The target is the J domain of the co-chaperone protein HscB homolog from Burkholderia mallei.

Target sequence: SHFDLFHLPARFALDEPTLDAAYRAVQSQVHPDRFAAAGDAQKRIAMQWATRANEAYQTLRDPLKRATYLLHL

Starting nanobody (VHH), numbered sequentially along the chain: EVQLVESGGGLVQAGGSLRLFCAASGFTSDYYATAWLRQAPGKRREWVATITSRGRTLYADSVKDRFTISRDNAKNTVSLQMNSLKPEDTAIYFCARMDRYRDYGRRKPNKYWGQGTQVTVSS

In silico complex, binder last:
């Protein structure tokens, strides 16, 4: 789930600075500079993870989206 | 075409009650959820409650046990019963509707907003 990606419990109450920090940590791990010497397959996987992380972040940072997502788990 | 219209706002003394209504018309997409949000003067818009198409509900801690969100499918309306009102509940209340979200990009989530209805709670 989106919560699992950021190592957060699946509940509505969350600390926004903690979410922001978790998002930044994921983004630093998949940053293109870390894959400069990697092949195209590794770069594509990193981009897929970056996309998933951004989608999860945009969902959880918005209380309306977060509540709706949680209620449909 | 597509409209959400809030109603039922007004002035009420602390401890009183109001019932808000959100009427939806013109929607052709899959219904997914309706929520109430509010914006007090000088503050960010705050989520209040959500009800899904299956009838599941969730509330912000600040309104839990005082507010009840409910749905009338026959009238295509969602209501918010607000009891034990406090001056802190003073705000413009907006309803928002979300279309069904699907993984793998089949449909984009769409949010629609009404124009809002004012609730003022005097001490």
């Amino acid at each position: 789930s989106h919560f699992d990606l950021f190592h957060l419990p699946a509940r509505f109450a969350l600390d926004e600075p903690t979410l922001d920090a978790a998002y930044r940590a994921v983004q630093s791990q998949v940053h293109p500079d870390r894959f400069a010497a990697a092949g195209d397959a590794q770069k594509r996987i990193a981009m897929q993870w970056a996309t998933r992380a951004n989608e999860a972040y945009q969902t959880l940072r918005d209380p309306l989206k977060r509540a709706t997502y949680l209620l449909h788990l | 075409e597509v409209q959400l219209v809030e109603s039922g706002g007004g002035l009420v003394q602390a401890g009183g009650s109001l019932r808000l209504f959100c009427a939806a018309s013109g929607f052709t997409s899959d219904y997914y959820a309706t929520a109430w949000l509010r914006q007090a003067p000088g503050k960010r818009r705050e989520w209040v409650a959500t009800i899904t198409s299956r009838g599941r509900t969730l509330y912000a801690d600040s309104v839990k046990d005082r507010f009840t969100i409910s749905r009338d499918n026959a009238k295509n309306t969602v209501s918010l019963q607000m009891n034990s009102l406090k001056p802190e509940d003073t705000a413009i209340y907006f309803c928002a509707r979300m279309d069904r979200y699907r993984d793998y990009g089949r449909r984009k989530p769409n949010k629609y907003w009404g124009q809002g209805t004012q609730v003022t709670v005097s001490s």

All structures and binding outcomes described here come from computation, not from experiment.

The first design makes two substitutions in the nanobody, A to V at position 33 in CDR1 and K to R at position 111 in CDR3. The alanine only grazes target T68, and the lysine rests against target L64. Predicted affinity increases, so this design becomes the reference, the best sequence so far and the basis for further changes. V33 now packs against T68, while R111 keeps the L64 contact and forms a salt bridge with target D62, despite the nearby positive charge of target K65. Elsewhere, binder L58 gains contact with target L70 and binder M98 with K65, whereas binder Y32 and W47 lose some packing. Either the added bulk or the charge pairing could explain the gain, since they arrive together.

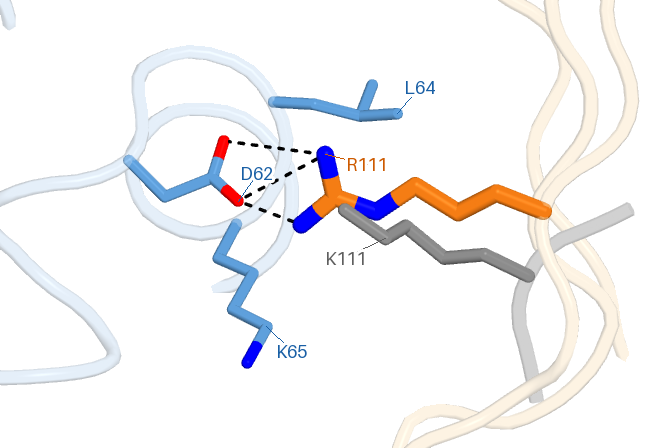
K to R at position 111, with the old side chain in gray, the new one in orange, and target D62, L64 and K65 in blue. Here and below, any dashes link polar atoms that lie close in one sampled model; some don't hold up in repeat predictions, and the text doesn't count them.

The next design combines R to V at position 56 in CDR2 with Y to T at position 101 in CDR3. R56 lies against target L71 and hydrogen-bonds to its backbone, while Y101 has no stable contact with the target. The pair is predicted to be severely damaging and is discarded. The nanobody can no longer be placed reliably on the target, so there are no new contacts to interpret. Loss of the arginine is the likelier cause, because only that residue was engaged.

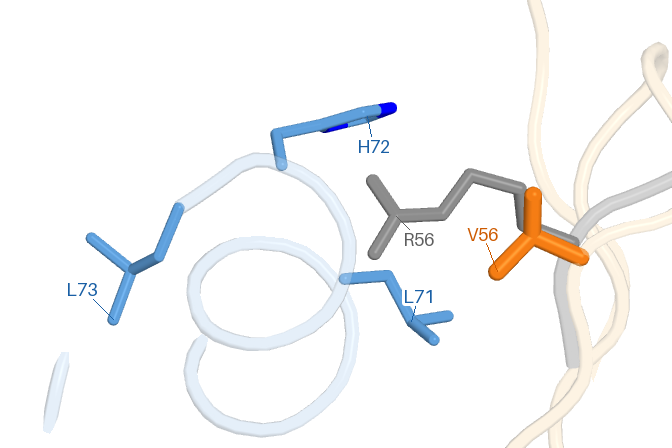
R to V at position 56, shown with target L71, H72 and L73.

S to R at position 53 in CDR2 is then paired with R to K at position 111. The serine makes no lasting contact, and the arginine engages target D62 and L64. The ranking is essentially unchanged, and the reference stands. R53 finds no steady partner, while K111 retains the D62 salt bridge and leans on target K65. Either positive residue thus seems able to serve at position 111. This hints that V33 contributed to the first gain, although the accompanying change at position 53 prevents a clean comparison.

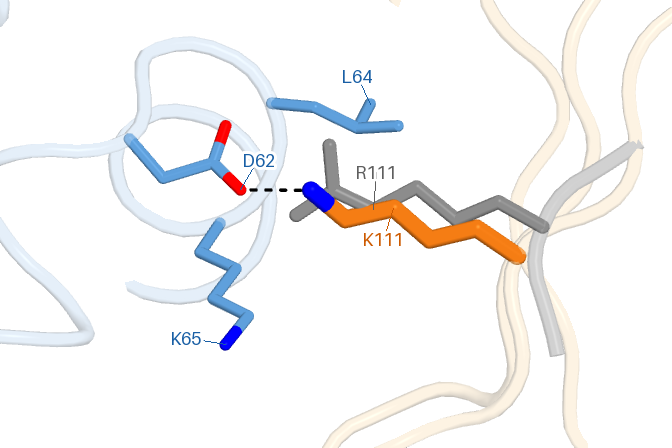
R to K at position 111, shown with target D62, L64 and K65.

Y to N at position 101 alters, on its own, the CDR3 tyrosine that has no consistent partner on the target. The substitution is predicted to be tolerated, but it brings no gain and is not kept. The asparagine is equally uninvolved. The aromatic ring appears dispensable, which strengthens the suspicion that position 56 caused the earlier large loss.

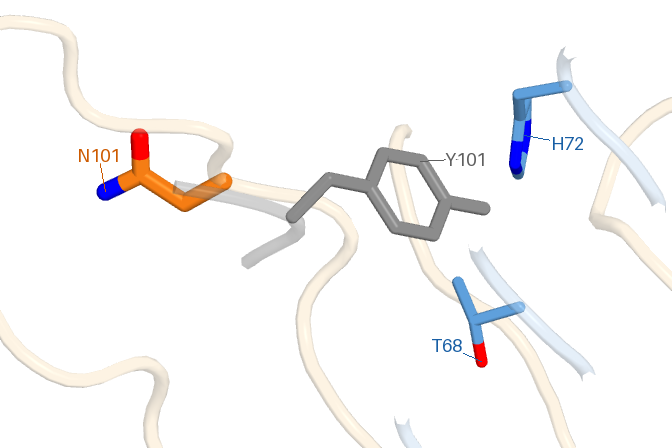
Y to N at position 101, with target T68 and H72 in view.

R to H at position 111 replaces the side chain that pairs with target D62 and touches L64. This design ranks lower and is set aside. No dependable bound arrangement emerges. Histidine is shorter than arginine or lysine and mostly uncharged at neutral pH, so it probably cannot sustain the salt bridge.

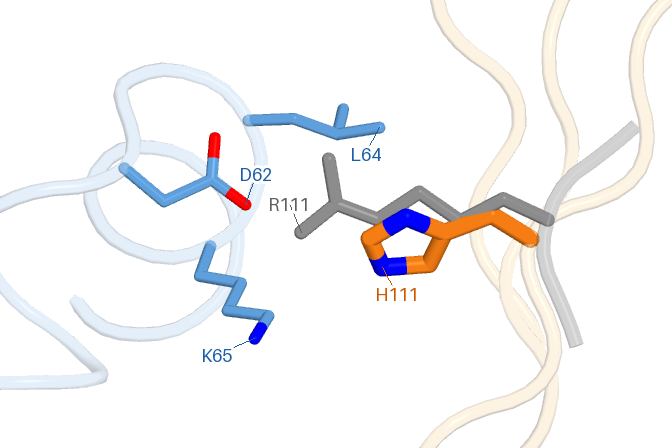
R to H at position 111, alongside target D62, L64 and K65.

With N in place of R, that is, R to N at position 56, a small polar residue takes over the site that grips target L71 through packing and a backbone hydrogen bond. The design underperforms in silico, and the arginine stays. N56 merely brushes L71, and the hydrogen bond is gone. Asparagine can donate such a bond, but it likely lacks the reach to do so from here.

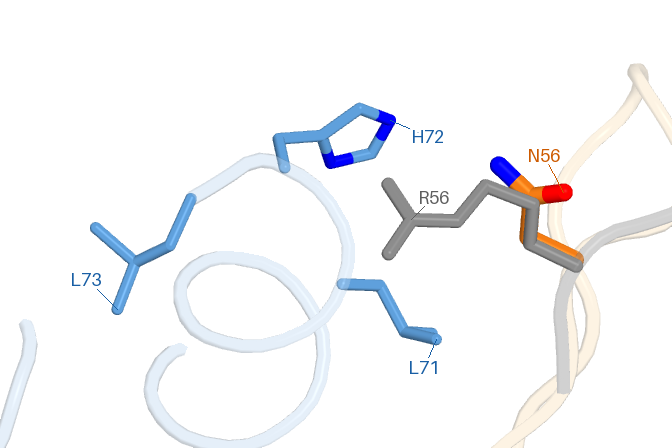
R to N at position 56, alongside target L71, H72 and L73.

P to Y at position 109 changes a CDR3 proline that makes no steady contact with the target. The calculation favors this substitution, and it joins the reference. The tyrosine settles against target T68. Its broad ring plausibly covers helical surface that the proline left exposed, and removing the proline's backbone constraint may also help the loop adjust.

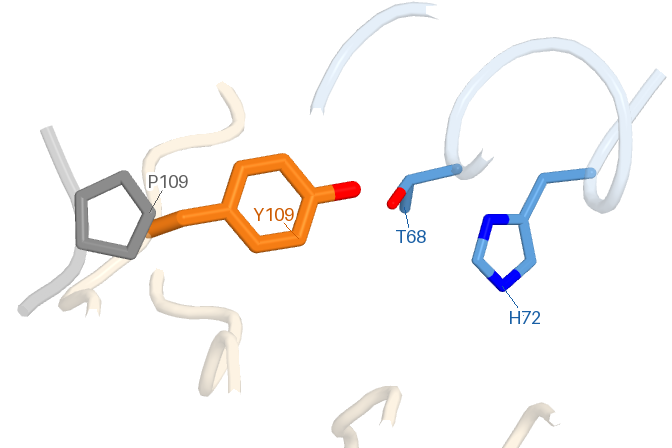
P to Y at position 109, shown with target T68 and H72.

In CDR2, T to Y at position 57 enlarges a residue that only skims target L71. Predicted affinity stays about level, so the threonine is retained. The tyrosine makes the same marginal contact, suggesting that its extra bulk is not directed into the interface.

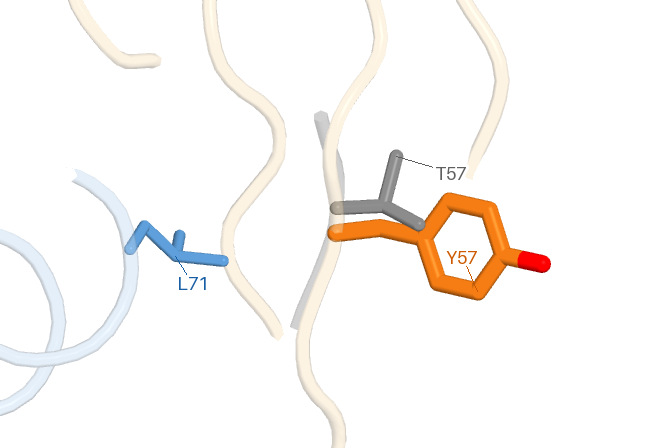
T to Y at position 57, shown with target L71.

M to Y at position 98 concerns a CDR3 residue nestled against target L64, K65 and T68. Predicted affinity decreases sharply, and the substitution is dropped. The calculation yields no trustworthy placement of the nanobody. A reasonable inference is that flexible methionine fits a confined space that cannot accept a wide, rigid ring with a polar tip.

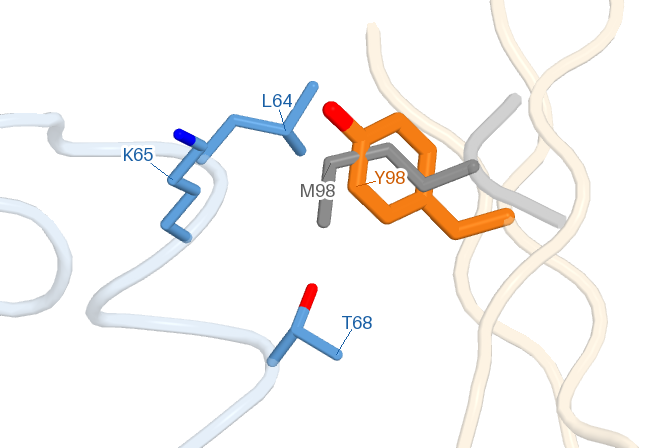
M to Y at position 98, with target L64, K65 and T68 in view.

Two CDR2 substitutions follow together, R to H at position 56 and L to I at position 58. R56 supplies the hydrogen bond to the backbone of target L71, and L58 sits on the hydrophobic patch of target A67, L70 and L71. The design ranks far lower, and neither change is kept. Its binding geometry is too uncertain to describe. Histidine may fall short of the backbone, as asparagine seems to, and the branching of isoleucine near the main chain may spoil the fit, but the two effects cannot be separated.

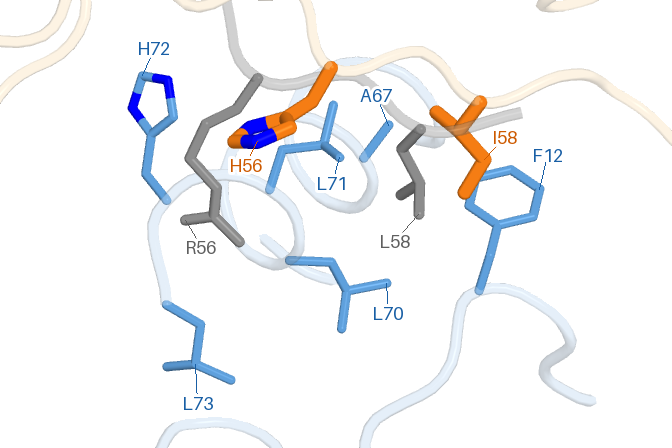
R to H at position 56 and L to I at position 58, with target F12, A67, L70, L71, H72 and L73.

Y to D at position 31 puts a small acidic residue in CDR1, where the tyrosine has no persistent target contact. The design outperforms the reference in silico and replaces it. D31 itself only grazes target H72, but binder R100 in CDR3 now packs against target T68 and H72 and hydrogen-bonds to the histidine. The benefit therefore looks largely indirect: the negative charge, or the room freed by removing the ring, may help position R100.

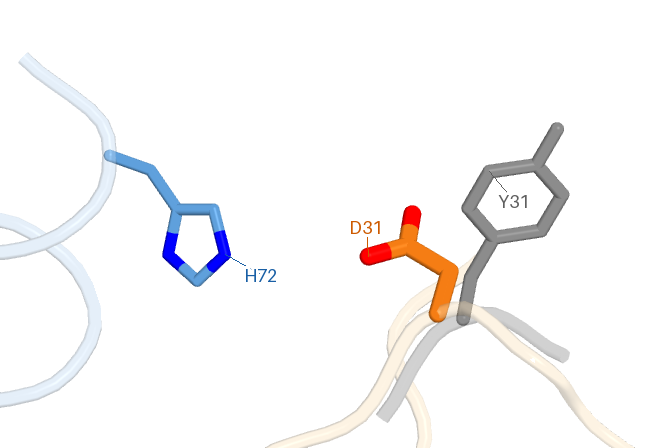
Y to D at position 31, shown with target H72.

M to L at position 98 again replaces the methionine that contacts target L64, K65 and T68. The calculation has no clear preference, and methionine remains in the reference. Leucine touches the same target residues. Set beside the tyrosine result, this suggests that the site needs a hydrophobic side chain of moderate size and has no particular need for sulfur.

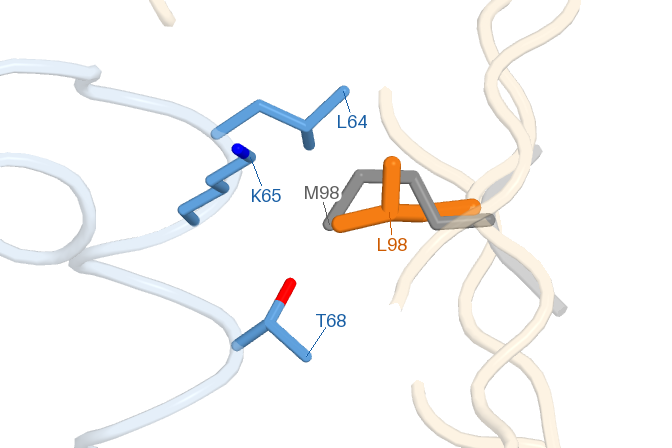
M to L at position 98, alongside target L64, K65 and T68.

T to L at position 57 exchanges the threonine at the fringe of target L71 for a purely hydrophobic residue. It is disfavored by the calculation and not adopted. The light L71 contact persists, and the differences appear in CDR3: binder Y109 gains a hydrogen bond to target H72 but leaves target K65, and binder R100 leaves target T68. Local contacts do not explain the decline, particularly as the larger tyrosine was tolerated here in an earlier reference.

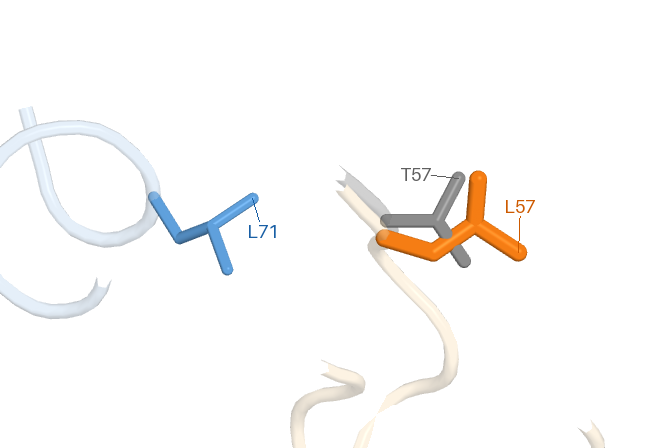
T to L at position 57, with target L71 in view.

T to V at position 52 swaps a hydroxyl for a methyl group in a CDR2 residue that rests on target L71. Predicted affinity decreases, leaving the reference unchanged. Valine touches both L71 and target H72, yet binder V33 loses target T68, and binder R100 no longer packs against T68 or H72. The local gain may come at the cost of displacing neighboring side chains from their partners.

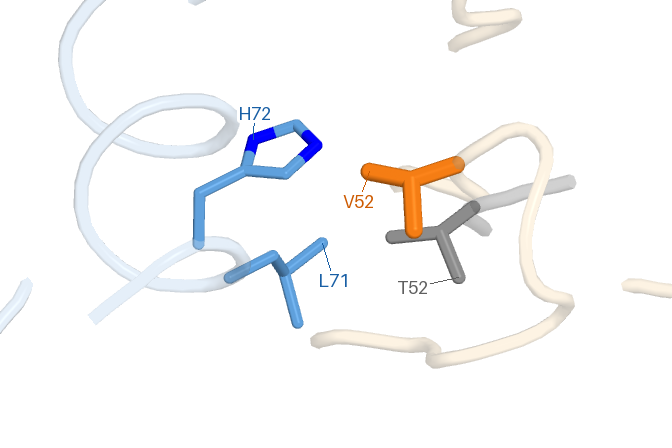
T to V at position 52, shown with target L71 and H72.

R to N at position 111 puts a short, neutral amide where arginine meets target D62 and L64. The design is strongly disfavored and is not carried forward. N111 has no stable hold on the target. Although framework W47 picks up L64, binder R100 and Y109 lose their contacts with target T68 and K65, respectively. Together, the lysine, histidine and asparagine variants imply that this position needs a long, positive side chain able to reach D62.

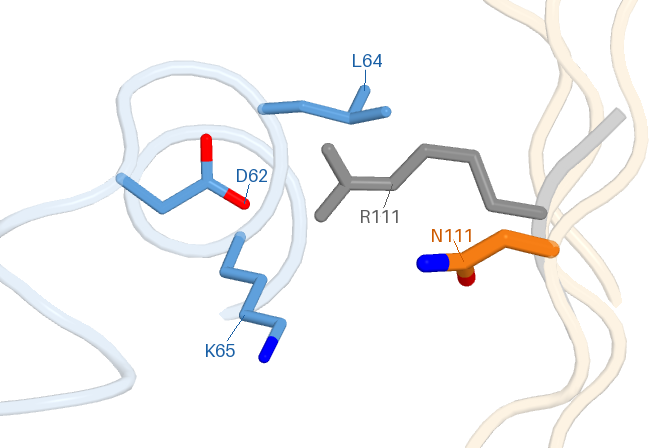
R to N at position 111, with target D62, L64 and K65 in view.

D to N at position 31 removes the charge, while keeping the shape, of the residue that lightly touches target H72. This design ranks lower, so the aspartate is kept. N31 has no steady contact, and again binder R100 parts from target T68 and binder Y109 from target K65. The charge itself thus seems to matter, beyond the small size. Those CDR3 contacts also vanish after unrelated substitutions, however, so their loss may reflect a general shift in the modelled interface.

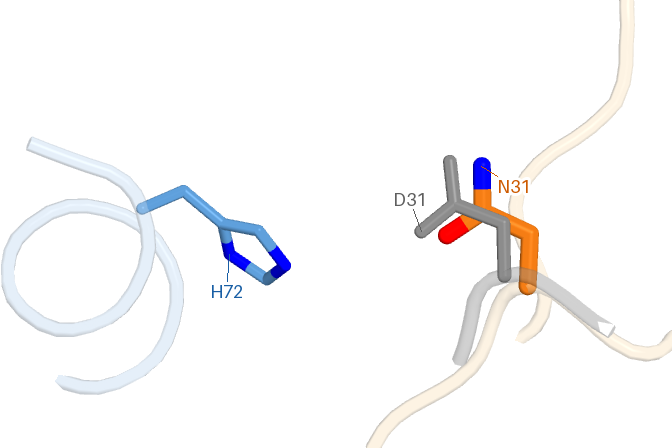
D to N at position 31, alongside target H72.

R to T at position 56 shortens the residue that lies along target L71 and bonds to its backbone. The substitution is predicted to be highly damaging, and the reference is retained. Threonine still packs against L71 but makes no hydrogen bond, and the same R100 and Y109 contacts disappear. Touching L71 is apparently not enough, and a need for arginine's reach and hydrogen bonding would fit every variant tried here.

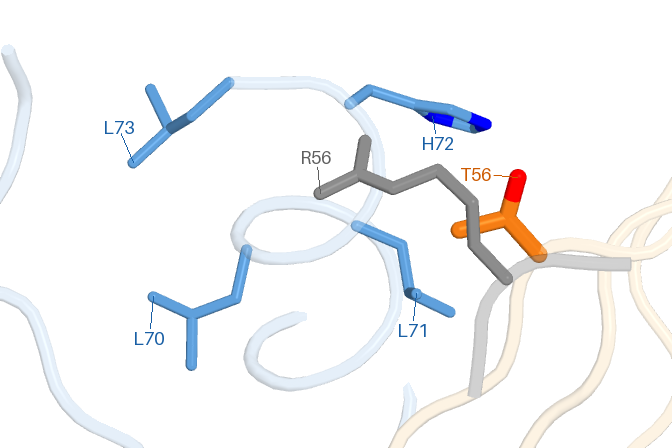
R to T at position 56, shown with target L70, L71, H72 and L73.

The best design overall carries A to V at position 33, K to R at position 111, P to Y at position 109 and Y to D at position 31. It ranks far higher than the starting nanobody, and its interface is predicted with moderate confidence.

Final sequence: EVQLVESGGGLVQAGGSLRLFCAASGFTSDDYVTAWLRQAPGKRREWVATITSRGRTLYADSVKDRFTISRDNAKNTVSLQMNSLKPEDTAIYFCARMDRYRDYGRRKYNRYWGQGTQVTVSS

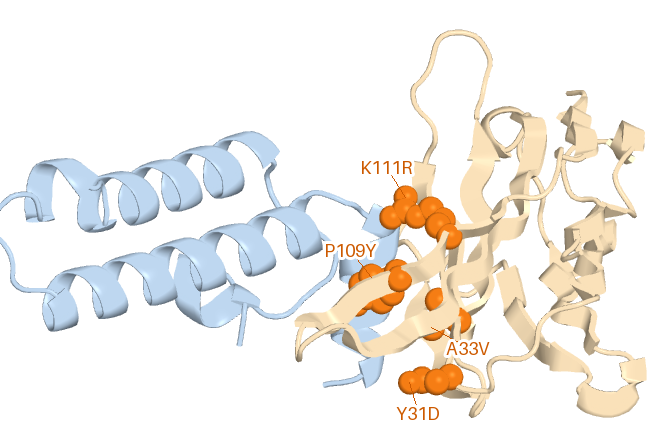
The whole final complex, with the target in pale blue, the nanobody in pale orange, and side chains that differ from the start as orange spheres.

The predictions favor a binder that covers the target's helical surface from L64 to H72 with closely fitting side chains and secures both ends with polar interactions. At one end, binder position 111 needs a long, positive residue, arginine or apparently lysine, to pair with target D62. At the other, arginine is preferred at position 56 for its hydrogen bond to the backbone of target L71, a residue also covered by binder T50, T52 and L58.

Between these anchors, the calculation favors methionine or leucine at position 98 and tyrosine at position 109, which gather around target T68 together with binder V33. Aspartate is preferred at position 31, possibly because it helps binder R100 engage target T68 and H72. The framework adds W47 against target F12 and A67 and a salt bridge from R44 to target E16, although neither framework residue was varied.

The predictions argue against shorter residues at position 56, loss of charge at positions 111 and 31, a bulky ring at position 98, valine at position 52 and leucine at position 57. The substitutions tried at positions 53 and 101, which make no steady contact with the target, offer no predicted benefit.